# Residue replacements in a minibinder against a NUDIX protein

The target was a NUDIX domain-containing protein from an Actinomycetes bacterium.

Target sequence: MSLSAWRSCPVCASPLQGDASHVACPACGFEQYENPAATTLALVVRGDELLLVRRAQAPRTGLWDTIGGFVDPGETAEDCVRRELREEVGAEIAGLVPLGTFASTYGETGRRTLGIAFVCRLVGDGALRLSDENDAARWFALDDLPELAFADGDDAVAALRADRAALTARLR

Starting binder sequence: DIDDLIDVVVYMIVYLFQVDEEVAKRMRKIFKKNPKALKKFKKKLKPYEKNKRVKKAVKKVLKKN

The predicted pose of the binder on its target:
Amino acid sequence: MSLSAWRSCPVCASPLQGDASHVACPACGFEQYENPAATTLALVVRGDELLLVRRAQAPRTGLWDTIGGFVDPGETAEDCVRRELREEVGAEIAGLVPLGTFASTYGETGRRTLGIAFVCRLVGDGALRLSDENDAARWFALDDLPELAFADGDDAVAALRADRAALTARLR
Amino acid sequence: DIDDLIDVVVYMIVYLFQVDEEVAKRMRKIFKKNPKALKKFKKKLKPYEKNKRVKKAVKKVLKKN
């Protein structure tokens, strides 16, 4: 789907002007840009293991994924990672280190995303509590991971592997 | 055109996971007056009904008091 296919203003019904990257309504001032959505990926580590969750919902149901999600209005990427960990697995972060950013797409529509990745360590060793978004959580050896749901997860894992010692030392 | 507007709002829901509150209010007014438009809107969203973010955006558009 493309913004260039939009004909009528969703607020006032007047004709829109623009292209695939931007549409505007001259009559009422409505406008829409095609900007990537900010997301986060949390690479939660424990020694040589990475915590993954198995998706219970579309897209990519049944595949393993990093913890993360869309950044909400008013929060930082770090806030988002903390919130997503609480929501998805009921856990708190003891350490948080930036890893990098990764362009990707999401879902059947191919929504463009900018993924902001972190390496994380959790508080304690308590039981995880899953939300209904995921039906399993499991620690995998970093050198023996399952197929991941999205390409930005693959890219983030590759970046972690390339600099693991330095990154995990900074989590202390 | 009501059909064009439905397609734009479906795009916002499915692609953007968000609908501007002014747009949502307008759609609710239209759906009150036009049950066939509501039916068409729901039909176009049927393939996405299990997606959590789509469900949240749809609830905002169809919000009841």
């Amino acid at each position: 789907m493309s913004l260039s296919a939009w004909r009528s203003c969703p607020v006032c019904a007047s004709p829109l002007q623009g292209d695939a990257s931007h549409v505007a309504c001259p009559a009422c001032g409505f406008e829409q840009y095609e900007n990537p959505a900010a997301t986060t990926l949390a690479l939660v580590v424990r020694g040589d293991e990475l915590l993954l969750v198995r998706r219970a919902q579309a897209p990519r149901t049944g595949l393993w994924d990093t913890i993360g999600g869309f950044v909400d209005p008013g929060e930082t990427a770090e806030d988002c990672v903390r919130r997503e960990l609480r929501e998805e697995v009921g856990a708190e972060i003891a350490g948080l280190v930036p890893l990098g950013t990764f362009a990707s797409t999401y879902g059947e529509t191919g929504r463009r995303t900018l993924g902001i990745a972190f390496v994380c360590r959790l508080v304690g060793d308590g039981a995880l509590r899953l939300s209904d978004e995921n039906d399993a959580a499991r620690w995998f050896a970093l050198d023996d991971l399952p197929e991941l749901a999205f390409a930005d997860g693959d890219d983030a894992v590759a970046a972690l592997r390339a600099d693991r010692a330095a990154l995990t030392a900074r989590l202390r | 055109d009501i059909d064009d507007l439905i397609d734009v709002v479906v795009y916002m829901i499915v692609y953007l996971f968000q609908v501007d509150e002014e747009v949502a209010k307008r759609m609710r007014k239209i759906f009150k007056k036009n049950p066939k438009a509501l039916k068409k809107f729901k039909k176009k969203l049927k393939p996405y009904e299990k997606n959590k973010r789509v469900k949240k955006a749809v609830k905002k558009v169809l919000k009841k008091n």

All structures were predicted, and every outcome came from comparing computed interfaces rather than from measurement.

## Y15F/V23I

The Y15F/V23I variant's predicted affinity stayed about level with that of the template, the best design so far and here the starting sequence. Binder F15 lost tyrosine's hydrogen bond and packing with target E34 but kept its contacts with target T109 and R111. Binder I23 lay against target P10 and V11, as valine had. The pair seemed tolerated but was not retained.

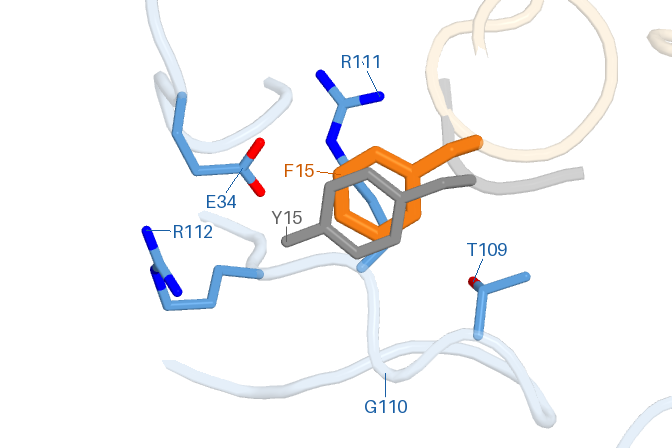
Binder Y15F is shown with the old side chain in gray, the new one in orange, and target residues including E34, T109 and R111 in blue. Dashes in these pictures mark polar contacts in a single prediction; some don't hold up in repeat predictions, and the text doesn't count them.

## V23L

Judged against the template, V23L conferred diminished predicted binding. Binder V23 had rested on target P10 and V11, whereas the leucine variant could not be placed reliably. Since isoleucine had been tolerated alongside Y15F, this site may prefer a side chain that branches next to the backbone.

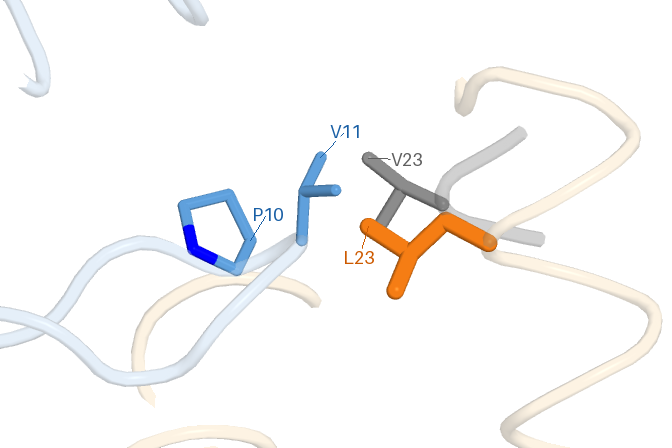
Binder V23L is shown beside target P10 and V11.

## F17V

On this prediction, F17V would make binding much weaker. Binder F17 had reached from a loop to target F70, and with valine no dependable binding arrangement emerged. A short aliphatic side chain probably could not reproduce the contact between two aromatic rings.

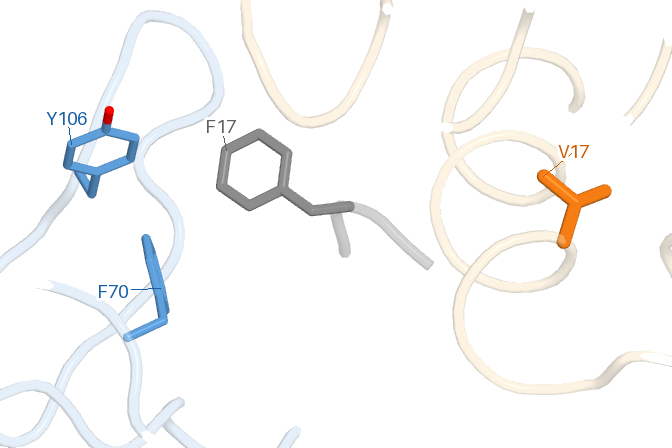
The F17V variant is overlaid on the template's pose, near target F70 and Y106.

## L16Q

The L16Q variant's predicted affinity rose above the template's. Binder L16 had only grazed target Q32 and R111, but glutamine formed a hydrogen bond to Q32, suggesting that an amide suited this polar patch better than a hydrocarbon. Elsewhere, binder D7 and R26 gained packing on target M1 and P10, respectively, while binder Y15 lost its hydrogen bond to target E34. This variant became the template.

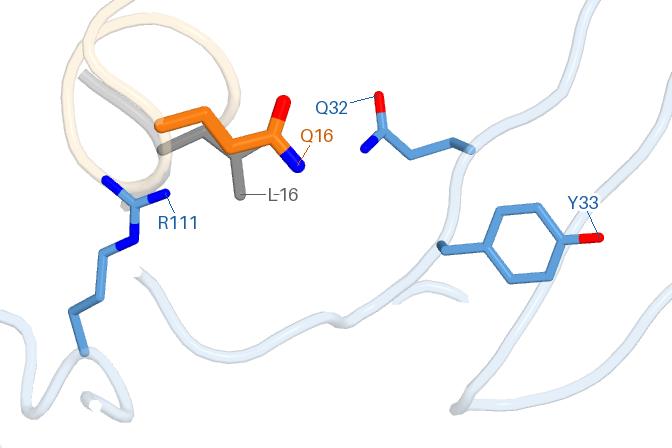
Binder L16Q is shown with target Q32, Y33 and R111.

## F17G/R53K

Compared with the template, F17G/R53K greatly diminished predicted binding, and the binder's placement became uncertain. Binder F17 and R53 had both leaned on target F70, and R53 had also hydrogen-bonded to its backbone and formed a salt bridge with target D72. Glycine removed the ring, while lysine kept the charge but offered fewer hydrogen-bond donors. The F17V result suggested that losing the ring could suffice, though lysine's share remained unknown.

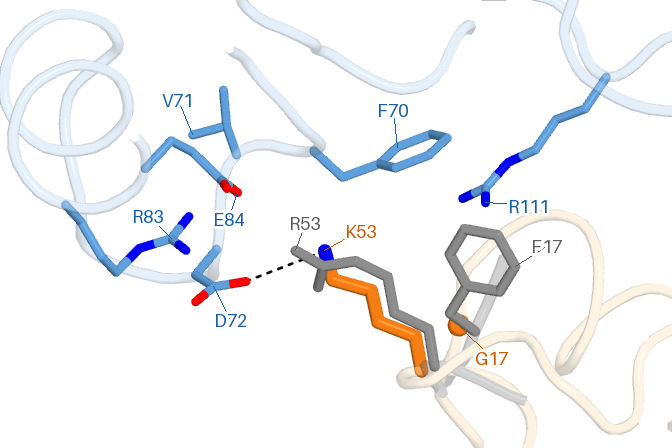
Binder F17G/R53K is shown with target residues including F70, D72 and R83.

## D20E/E22R

On this prediction, D20E/E22R would make binding stronger. Binder D20 had brushed target V11, and the longer E20 also brushed target F30. Binder R22 lay against V11 as glutamate had, while binder F17 gained packing on target R111. These modest changes did not clearly explain the gain, and neither replacement could be credited alone. Both entered the template.

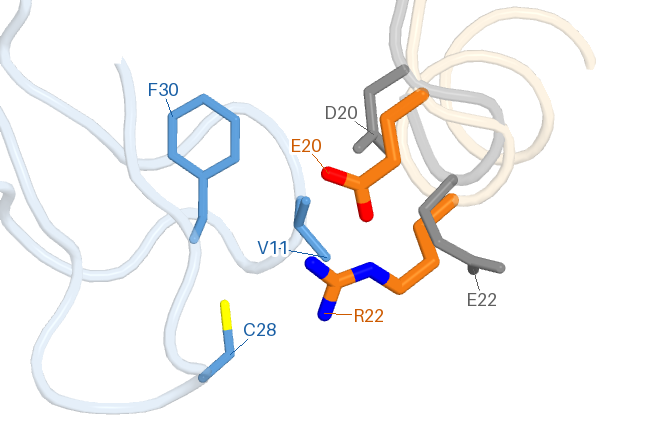
Binder D20E/E22R is shown near target V11, C28 and F30.

## L5R/Y15P

The L5R/Y15P variant's predicted affinity sank far below the template's. Binder L5 had packed against target P10, whereas arginine only skimmed target A13. Binder P15 still touched target R111 but lacked the backbone hydrogen bond that Y15 had made to it. The binder shifted, and its V14 also lost a backbone bond to R111. Proline may have distorted the first helix, although the loss of leucine could also have mattered.

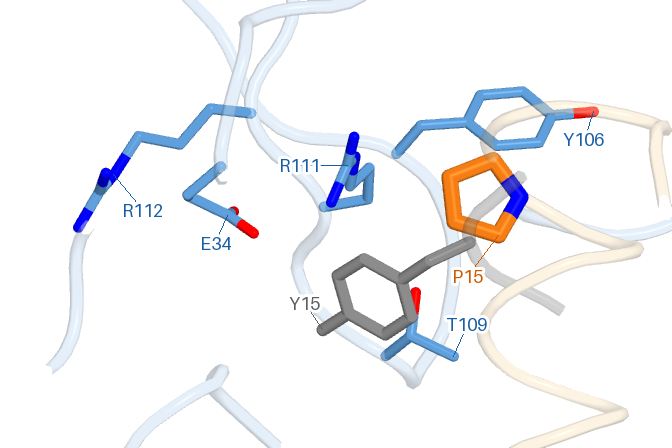
Binder Y15P is shown with target residues including Y106, T109 and R111.

## M12Q/R26K

Judged against the template, M12Q/R26K conferred much poorer predicted binding, with no trustworthy model of the complex. Binder M12 had nestled among target W6, P10 and F30, and binder R26 had hydrogen-bonded to the backbone of target C9 and P10. Glutamine may have been too polar for the first site, or lysine less able to bridge the second.

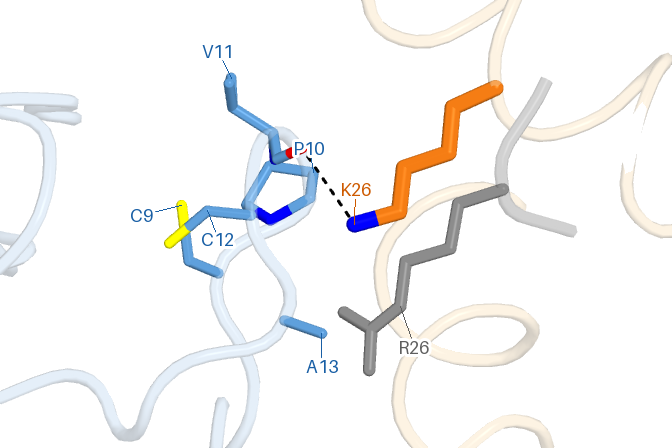
Binder R26K is shown beside the target loop from C9 to A13.

## Y11R/F17L

On this prediction, Y11R/F17L would make binding far weaker. Binder R11 kept tyrosine's contact with target W6 but lost the packing on target L3 and the hydrogen bond to target E34. Binder L17 retained target F70 and R111 and added Y106 and T109. However, the binder moved, and its V14 and R26 lost hydrogen bonds to the target. The added packing apparently could not offset these losses.

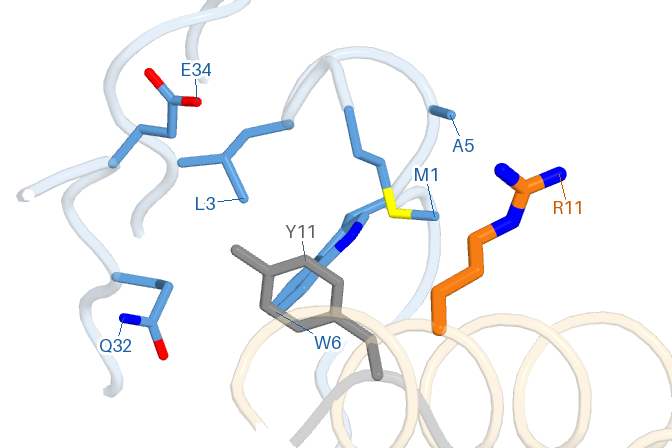
Binder Y11R is shown with target residues including L3, W6 and E34.

## L5M/Y11K

The L5M/Y11K variant's computed affinity fell below the template's. Binder M5 kept leucine's contact with target P10 and reached A13. Binder K11, like arginine before it, held on to target W6 but not L3 or E34, and binder V14 and R26 again lost hydrogen bonds. The shared pattern suggested that a flexible cation was a poor substitute for binder Y11, although neither variant isolated that change.

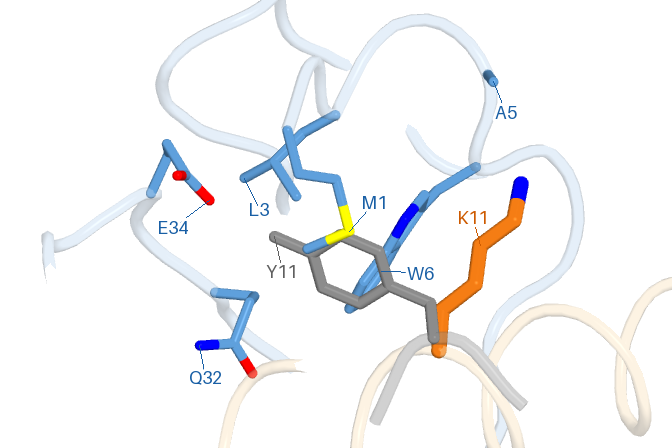
Binder Y11K is shown near target residues including L3, W6 and E34.

## V8I/N51E

Relative to the template, V8I/N51E conferred improved predicted binding. Binder I8 covered target W6 and P10, as valine had, with a larger hydrophobic group. Binder N51 had lacked a stable partner, whereas E51 formed a salt bridge with target R111. Binder D4 also gained packing on W6 and hydrogen bonds to the backbone of target R7 and S8, although binder M12 lost its packing on W6 and P10. Better filling, charge pairing or both may have helped, and the two replacements joined the template.

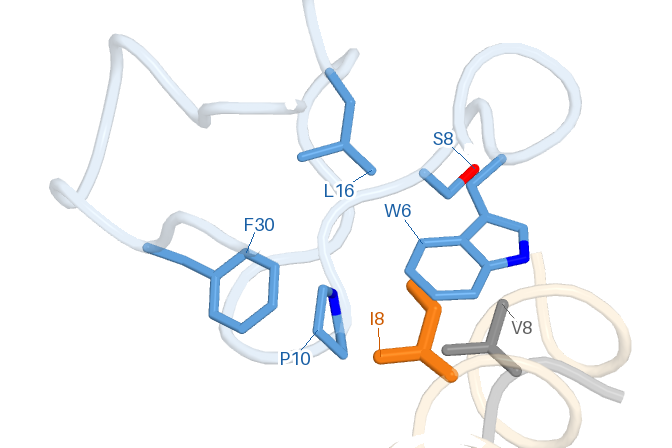
Binder V8I is shown with target residues including W6, P10 and F30.

## Y15F

On this prediction, Y15F alone would make binding weaker. In this template, binder Y15 lay against target P36, A37, R111 and R112 and hydrogen-bonded to the R112 backbone. Phenylalanine kept only the R111 packing, and binder Y11 lost its bonds to the backbone of target Y33 and N35. Y15F had been tolerated with V23I in the starting design, so the hydroxyl's value probably depended on its surroundings.

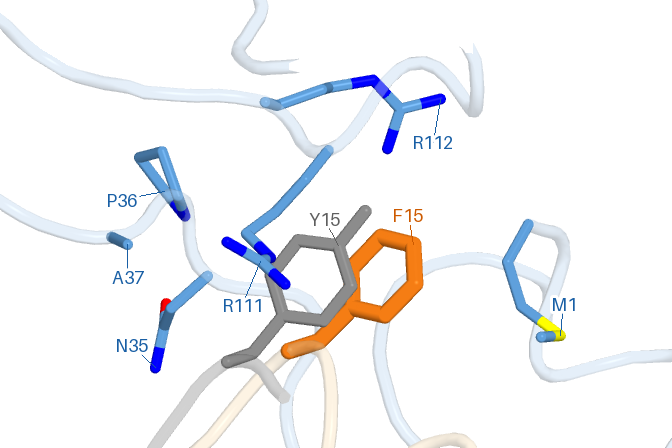
Binder Y15F is shown with target residues including P36, A37, R111 and R112.

## R26M

The R26M variant's predicted affinity dropped far below the template's. Binder R26 had hydrogen-bonded to the backbone of target C9 and P10 while lying along P10, V11 and A13. Methionine made only glancing contact with this loop. It cannot donate side-chain hydrogen bonds to backbone carbonyls, which probably accounted for much of the loss.

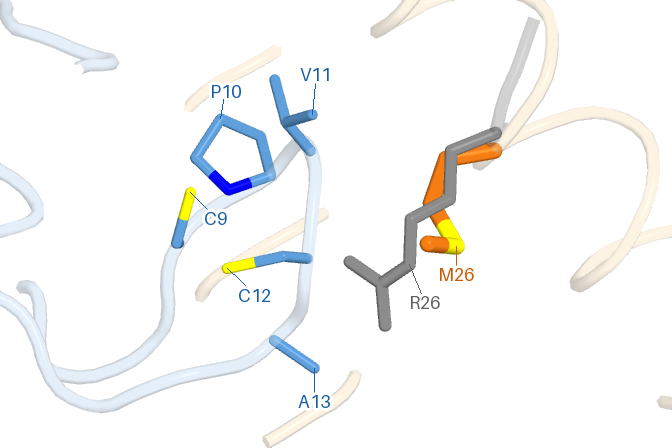
Binder R26M is shown beside target residues C9 to A13.

## D4E/R53K

Judged against the template, D4E/R53K sharply diminished predicted binding and left the binder without a reliable position. Binder D4 had bonded to the backbone of target R7 and S8, and binder R53 had formed salt bridges with target D72 and E84. Both replacements preserved charge, so side-chain length or shape probably mattered at one or both sites.

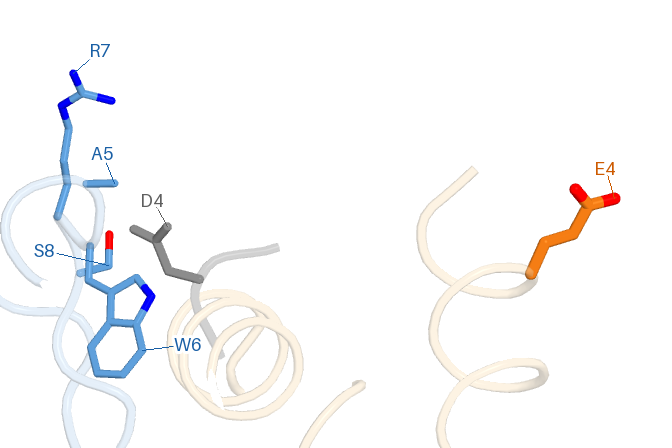
Binder D4E is shown near target W6, R7 and S8, with the variant overlaid on the template's pose.

## I8R/E51A

On this prediction, I8R/E51A would make binding much weaker. No convincing arrangement of the complex was found. Arginine put a charge where binder I8 had met the nonpolar rings of target W6 and P10, and alanine removed the carboxylate that paired binder E51 with target R111. Either change could have been responsible.

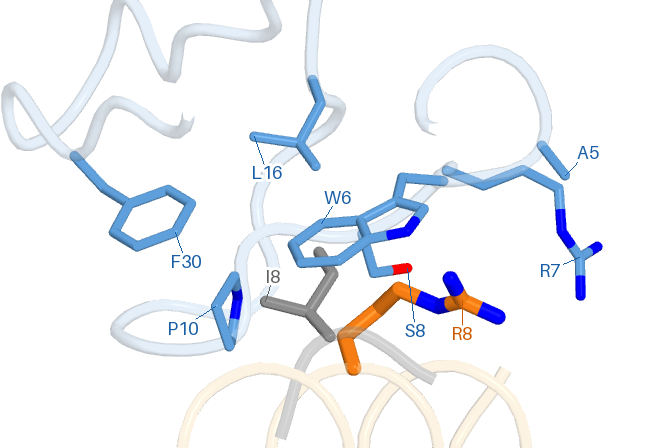
Binder I8R is shown with target residues including W6, P10 and F30.

## F17Y

The F17Y variant's modelled affinity sank below the template's. Binder F17 had contacted target F70 and P73, but tyrosine kept only F70, and neighboring binder Q18 also lost P73. The added hydroxyl may have fitted poorly against this nonpolar patch, so an aromatic ring alone seemed insufficient.

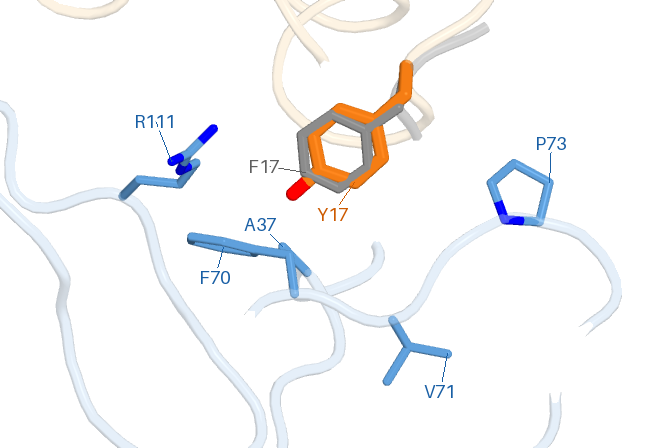
Binder F17Y is shown near target residues including F70, V71 and P73.

## I8E/R26H

Compared with the template, I8E/R26H conferred diminished predicted binding. Binder E8 kept isoleucine's contact with target W6 but lost P10. Binder H26 bonded to the backbone of target P10 and V11 instead of C9 and P10, and binder D4 lost its hold on target W6, R7 and S8. A charge on a nonpolar surface and histidine's shorter reach were both plausible causes.

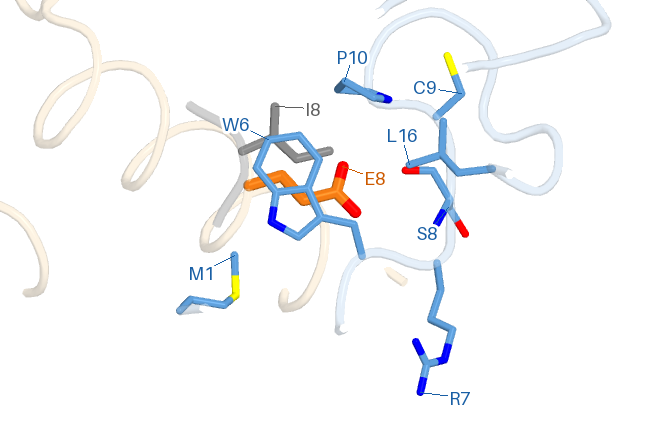
Binder I8E is shown with target residues including W6, S8 and P10.

## The final design and what the target favored

The best design carried V8I/L16Q/D20E/E22R/N51E. It was predicted to bind far better than the starting design, and its interface was modelled with confidence.

Final binder sequence: DIDDLIDIVVYMIVYQFQVEERVAKRMRKIFKKNPKALKKFKKKLKPYEKEKRVKKAVKKVLKKN

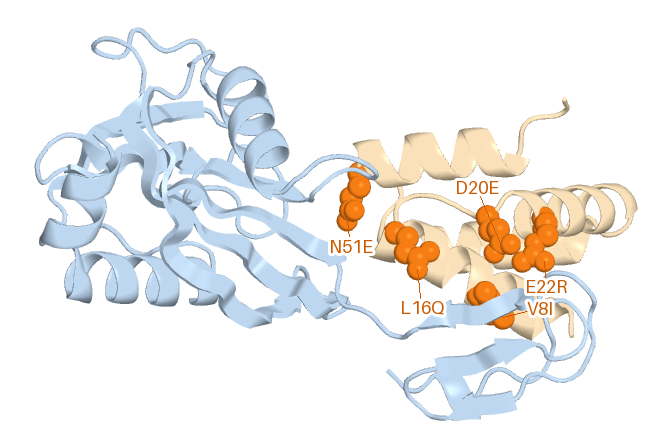
The final complex is shown with the target in pale blue, the binder in pale orange, and the side chains that differ from the start as orange spheres.

The predictions favored hydrophobic binder residues over target W6, P10 and F30: L5, I8, M12 and a β-branched residue at position 23. Along the binder's first helix, they favored Y11 and Y15, which combined ring packing with hydrogen bonds to the target backbone, and an amide at position 16 facing target Q32. Phenylalanine was the best residue tried at binder position 17, against target F70 and P73.

Polar contacts completed the favored interface. Binder R26 engaged the backbone of target C9 and P10, with its importance supported by a single replacement. Evidence came only from paired replacements for binder D4 and R22, which also bonded to the target backbone, for binder E51 opposite target R111, and for binder R53 opposite target D72 and E84.

In the binder, the predictions disfavored replacing F17 or R26, placing leucine at position 23, and removing the Y15 hydroxyl once that residue engaged target R112. Variants with a charge at position 8 or 11, proline at 15 or lysine at 53 also fared poorly, although each carried a second replacement.